User: The target is a perlucin-like protein from Pectinidae.

Target sequence: MWKYVFTIACLHNLVSVYCQTGSCRDGYTRHANSCYRFHHVELSWPESVTFCKATGSYLVRVETEAEHDFLKLKAKEMLGTYPLYSFWIGATDAVENGKWLWADILTRLVYTKWALGQPNNSPGEDCAGLYYQGGYDFGDWVCRTLLHPICEADLQVQGETVIG

Starting minibinder sequence: NKKREKIEIEFAKKKKKFYDIFKEFVKRKGGSSDKSEDLLEEFLKKASKFAKFLSNNEDASDDEIEEEFEEFKKDFKKYKKLLQ

Folding the sequences together gives this model.
């Protein structure tokens, strides 16, 4: 019964119940209406932006507590298999110190969750990431520091991005 | 050191060129894939190895730097061929 309800809603044959349809490409993990890939390569923040963009993605935006909690869960799962990683996110205050923006869309962060004592406001620490010693809450670093990018992509529906 | 500086410039240009080659590959294939993203990541790990060599060995001789750069250029050609 329940599986048919989801199928019918996505196929639009019974009730006008809209569901978010779409998929993530191989190598990406779906959470809600977004796709995420954690990378093992160490890159500076600017190269992490370039790397994600080159793959048709963007350096992750952490826009809600639910999204943040999902990312923290995935980061903690990696601790059992990989070195202790901190991860770049797409936030910078390089345009105006103390004013954090999502670099790809140039909008201010609405949701934030800084680790204790962060941002520390050290000169030149203009790029944000998920800080492993802060429980993957936000920290700031010098942008040329080598951390691991998290790339985010929108869902794809028959060759189009699902917004929503 | 002029030799070291020349190699650093060439290294940066080859890394940029690799991104251009990758973008053309992705366009030809109609999108990025798990396999193509793995290839880009593996190339960037090799590039990082050379960059770390330079950072950790500021006193390296020109011959040592050239030898490491030749290894990087072999990697560049290998991964470029996989995207062609």

Model: All structures and binding effects here come from computation rather than measurement.

User: What does Asp34Asn do in the binder's second helix?

Model: It is predicted to be tolerated, ranking about level with the starting design, which remains the template. Asparagine still rests against target Asp26 and replaces a salt bridge to target Arg37 with a hydrogen bond, so the charge seems dispensable.

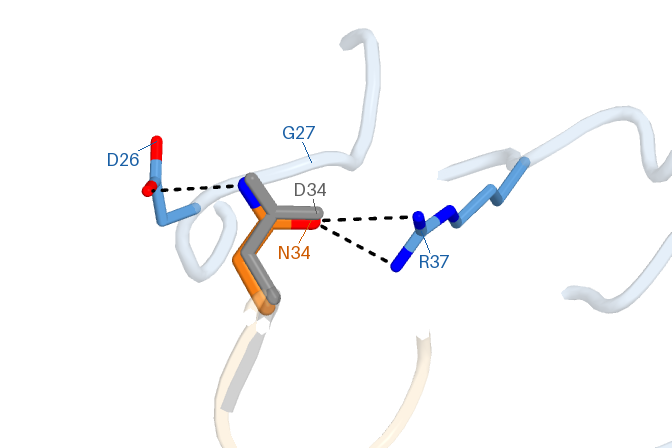
Asp34Asn, with the old side chain gray, the new one orange, and target Asp26, Gly27 and Arg37 blue. Here and below, any dashes link polar atoms that lie close in one sampled model; only those that persist from model to model count as bonds in the text.

User: And Glu41Arg, further along that helix?

Model: Predicted affinity decreases sharply. The glutamate hydrogen-bonds to target His39 and the backbone of His40 and Val41. Arginine lies against target His39 and Phe51 but loses those bonds and brings positive charge near target Arg37. Binder Ser32 and Glu37 also lose contacts, suggesting wider disruption.

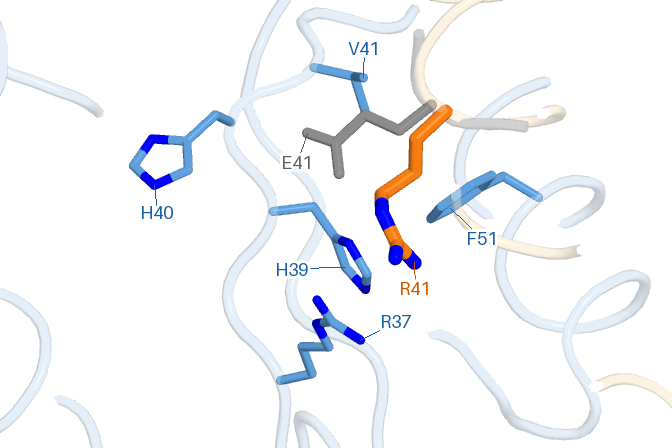
Glu41Arg beside target Arg37, His39, His40, Val41 and Phe51.

User: How does Glu37Trp fare in the same helix?

Model: It ranks far lower. Binder Glu37 forms salt bridges with target Arg25 and Arg37, hydrogen-bonds to Tyr28 and touches Thr55. The variant has no reliable modelled placement, but a bulky, neutral ring cannot supply that charge pairing.

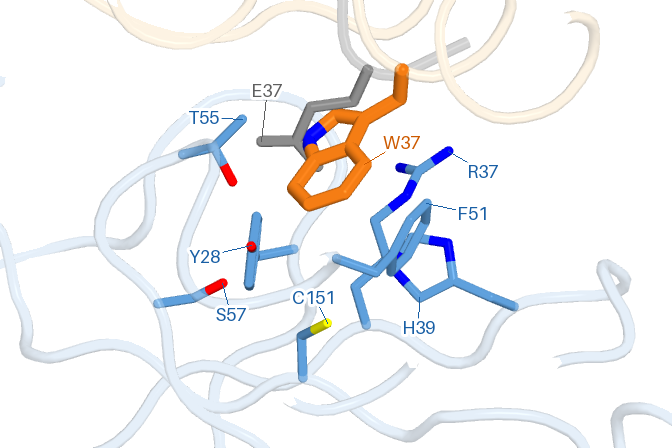
Glu37Trp among target Tyr28, Arg37, His39, Phe51 and Thr55.

User: What about Glu37Lys?

Model: This is a much poorer predicted binder. Lysine still touches target Thr55, but gives up the salt bridges and Tyr28 bond and sits near the like-charged Arg25. Target Arg37 switches partners from binder Asp34 to Glu41. Together with the tryptophan result, this suggests that position 37 needs an acid.

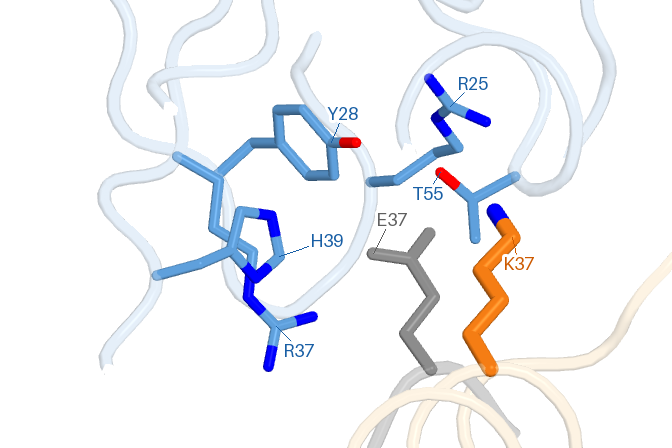
Glu37Lys with target Arg25, Tyr28, Arg37, His39 and Thr55.

User: What happens with Ser32Val + Lys81Ser?

Model: Predicted affinity increases greatly, and this becomes the template. In the binder's loop, valine touches target Thr55 as serine does, but offers more nonpolar surface. Binder Glu37 also gains packing against target Arg37 and His39. Position 81, in the third helix, has no lasting target contact either way. Valine is the likelier contributor, though neither substitution is tested alone.

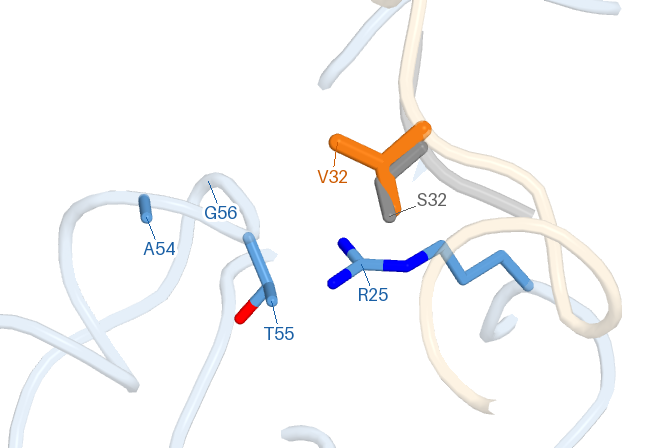
Ser32Val near target Arg25, Ala54, Thr55 and Gly56.

User: What is the effect of Ser48Ala, in the second helix?

Model: The predicted effect is negative, so the template keeps serine. Its hydroxyl hydrogen-bonds to the backbone of target Glu42, whereas alanine only grazes that residue. The missing bond probably explains the drop.

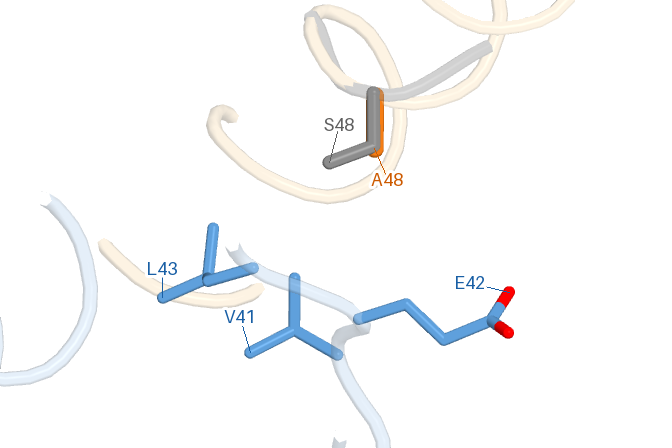
Ser48Ala next to target Val41, Glu42 and Leu43.

User: How about Glu41Asp?

Model: It is predicted to be very damaging, and no dependable binding arrangement emerges. Aspartate keeps the charge but is one carbon shorter. It plausibly cannot reach target His39 and the His40 and Val41 backbone while also lying against Phe51, as glutamate does.

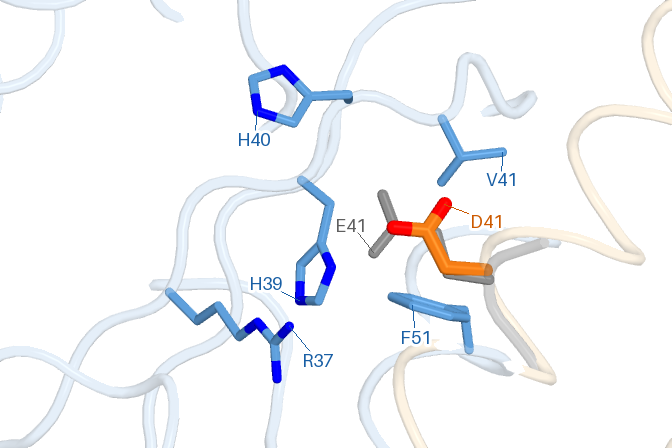
Glu41Asp with target Arg37, His39, His40, Val41 and Phe51.

User: What does Asp34Asn do on the current template?

Model: Again, predicted affinity is essentially unchanged, and aspartate stays. Contact with target Asp26 persists, and the salt bridge to target Arg37 again becomes a hydrogen bond.

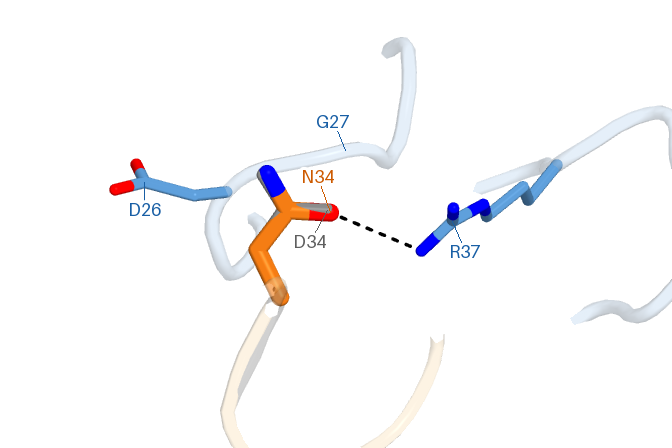
Asp34Asn alongside target Asp26, Gly27 and Arg37.

User: And Phe22Ile + Leu40Ala + Leu44Phe?

Model: The combination ranks much lower. In the first helix, Phe22 covers target Ala54 and Thr55, which isoleucine hardly reaches. In the second, alanine nearly loses Leu40's contact with target Phe51, while Phe44 keeps leucine's partners, target Leu43 and Phe51. Binder Glu41 also loses its Phe51 contact. Thinner hydrophobic packing may outweigh the few gains elsewhere, but this trial cannot apportion blame.

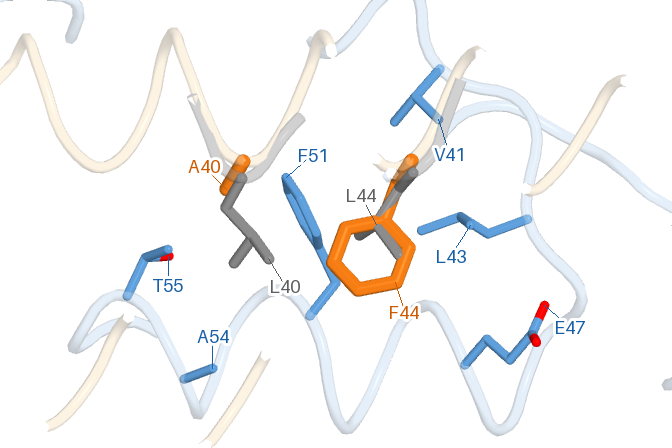
Leu44Phe and Leu40Ala near target Leu43, Phe51, Ala54 and Thr55.

User: What comes of Tyr19Phe + Asp38Asn?

Model: The predicted effect is neutral, and the template stands. Either ring at position 19, in the first helix, lies on target Thr50, Phe51 and Ala54. Asn38 hydrogen-bonds to target Arg37 in place of aspartate's salt bridge. Neither the hydroxyl nor this charge appears essential.

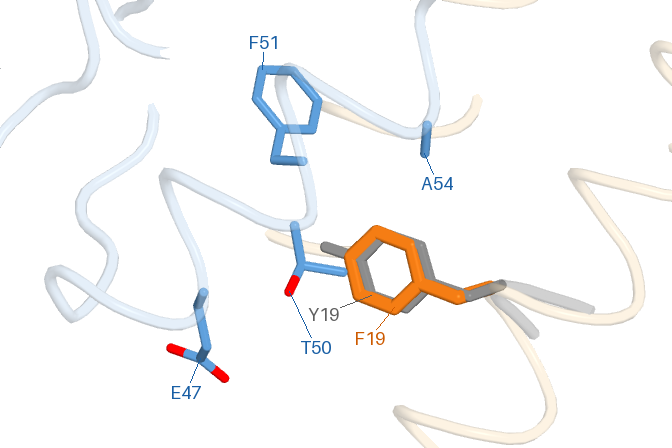
Tyr19Phe against target Glu47, Thr50, Phe51 and Ala54.

User: How does Asp34Phe + Glu37Asp + Lys52Arg compare?

Model: It is a far poorer predicted binder, with no trustworthy placement. Shortening binder Glu37 may pull its charge away from target Arg25 and Arg37. Phe34 cannot form aspartate's salt bridge, and Arg52 alters a side chain that pairs with target Glu42 and touches Leu146. Their separate effects are unknown.

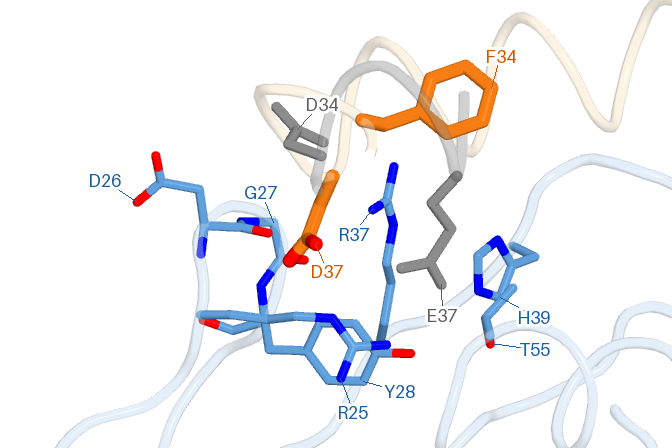
Glu37Asp and Asp34Phe overlaid on the template's pose, near target Arg25, Asp26, Tyr28 and Arg37.

User: What about Phe22Leu + Glu37Asp + Glu41Asp?

Model: Predicted affinity decreases steeply, and the binder's position is uncertain. Glu41Asp is very damaging alone and could suffice to explain this. The trial therefore says little about shortening binder Glu37 or removing the ring that covers target Ala54 and Thr55.

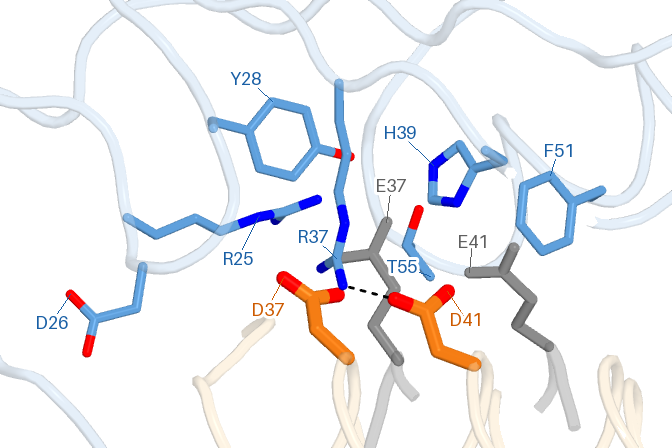
Glu37Asp and Glu41Asp with target Arg25, Tyr28, Arg37, His39 and Phe51.

User: And Leu44Phe by itself?

Model: The predicted effect is positive, making this the new template. Phenylalanine contacts target Leu43 and Phe51 just as leucine does, but its broad ring probably covers that hydrophobic patch more fully. The earlier loss with this substitution thus likely stems from Phe22Ile, Leu40Ala or the combination.

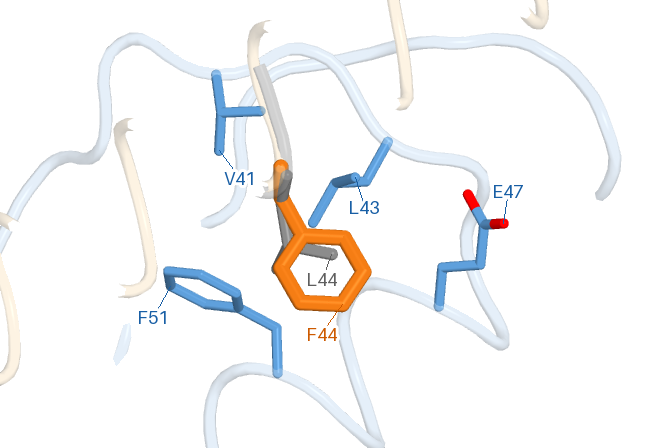
Leu44Phe beside target Val41, Leu43, Glu47 and Phe51.

User: What does Lys45Arg + Ser48His + Lys52His do?

Model: It ranks far below the template and yields no convincing complex. Binder Lys45 normally lies along target His40 and Val41, Ser48 bonds to the Glu42 backbone, and Lys52 pairs with that glutamate's charge. Histidine may crowd position 48 and, being mostly neutral, replace Lys52 poorly, though no substitution is isolated.

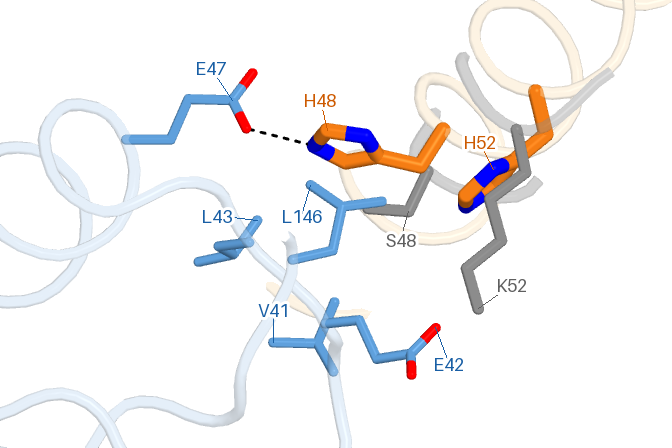
Ser48His and Lys52His near target Val41, Glu42, Leu43 and Leu146.

User: How does Glu37Arg + Glu41Tyr fare?

Model: The pair is predicted to be severely damaging, leaving the binding arrangement unresolved. The new arginine would put positive charge where target Arg25 and Arg37 meet an acid, and tyrosine is unlikely to reproduce glutamate's bonds to target His39 and the adjoining backbone. This fits the earlier losses at both positions.

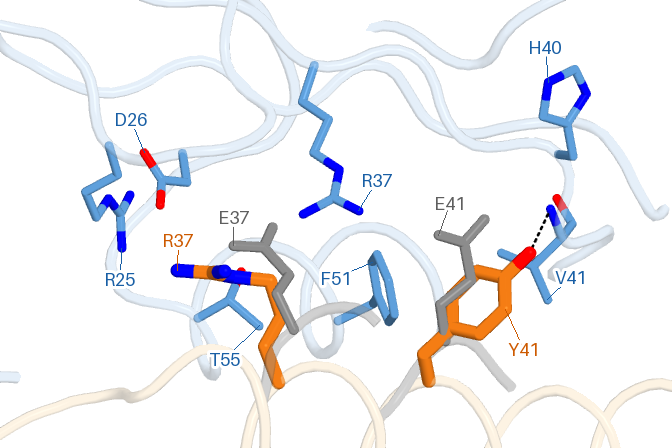
Glu37Arg and Glu41Tyr among target Arg25, Arg37, His40, Val41 and Phe51.

User: What is the outcome of Phe18Met + Tyr19Phe + Asp34Leu?

Model: This is a better predicted binder and becomes the template. Position 18 has no persistent target contact before or after. Phe19 keeps its packing on target Thr50, Phe51 and Ala54, losing tyrosine's bond to the Phe51 backbone. Leu34 gives up the salt bridge to target Arg37 but still touches target Asp26, perhaps relieving repulsion between acids, although asparagine there brings no gain.

Meanwhile, binder Glu41 pairs with target Arg37, binder Lys15 packs against target Glu47, and binder Glu37 loses a bond to target His39. No single substitution can take the credit.

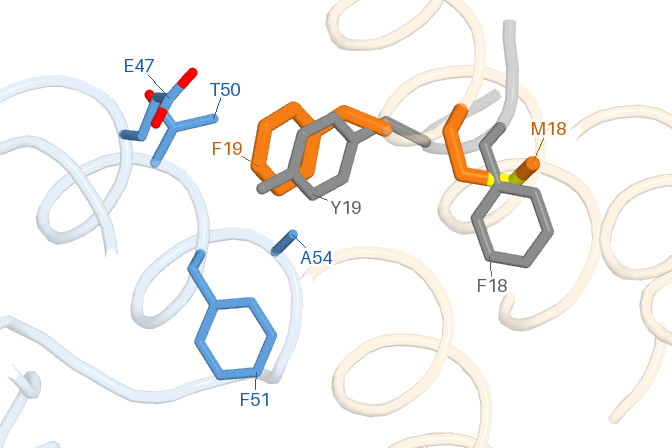
Tyr19Phe and Phe18Met with target Glu47, Thr50, Phe51 and Ala54.

User: And Phe19Leu + Val32Lys + Leu40Asp?

Model: Predicted affinity decreases markedly, with no reliable placement, so the template is kept. Leucine removes the ring lying on target Thr50, Phe51 and Ala54. The other substitutions put charges where nonpolar side chains meet target Thr55 and Phe51. Burying unpaired charge is costly, but any of these changes could contribute.

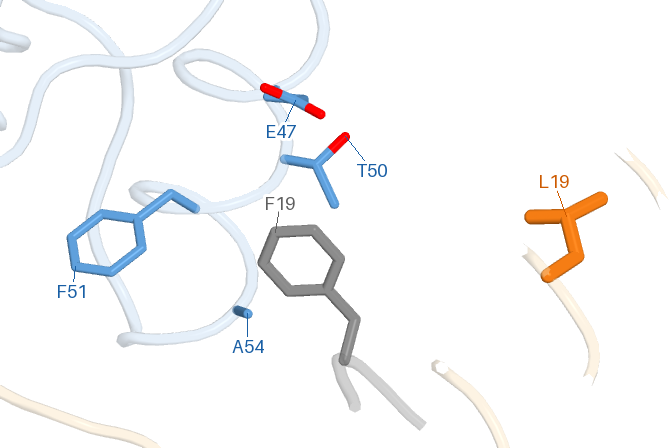
Phe19Leu overlaid on the template's pose, beside target Glu47, Thr50, Phe51 and Ala54.

User: Which design is best overall?

Model: The one carrying Phe18Met + Tyr19Phe + Ser32Val + Asp34Leu + Leu44Phe + Lys81Ser. It ranks far higher than the start, and its interface is predicted with confidence.

Final sequence: NKKREKIEIEFAKKKKKMFDIFKEFVKRKGGVSLKSEDLLEEFFKKASKFAKFLSNNEDASDDEIEEEFEEFKKDFKKYKSLLQ

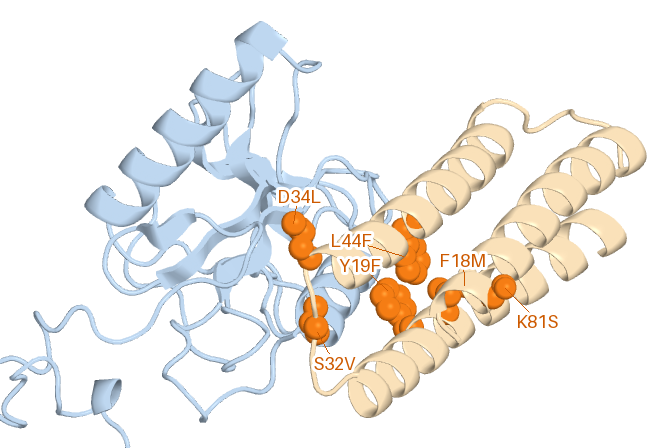
The final complex, with the target pale blue, the binder pale orange and side chains that differ from the start as orange spheres.

User: So what does this target want from a binder?

Model: The predictions favor glutamates at binder positions 37 and 41. The first pairs with target Arg25 and Arg37 and bonds to Tyr28; the second reaches target His39 and the His40 and Val41 backbone. Every variant replacing either ranks far lower, and at 41 even aspartate seems too short.

They also favor nonpolar cover over target Leu43, Thr50, Phe51, Ala54 and Thr55, supplied by binder Phe19, Phe22, Val32, Leu40 and Phe44. The evidence is cleanest for phenylalanine over leucine at 44. At the edges, binder Ser48 offers a useful hydroxyl to the target Glu42 backbone, and Lys15 and Lys52 pair with target Glu47 and Glu42, though neither lysine is tested alone. The charges at binder positions 34 and 38 appear optional.

The predictions argue against positive or bulky replacements for the two glutamates, against losing the hydroxyl at 48 and, on evidence from combined substitutions only, against shrinking or charging the side chains that cover the hydrophobic patch.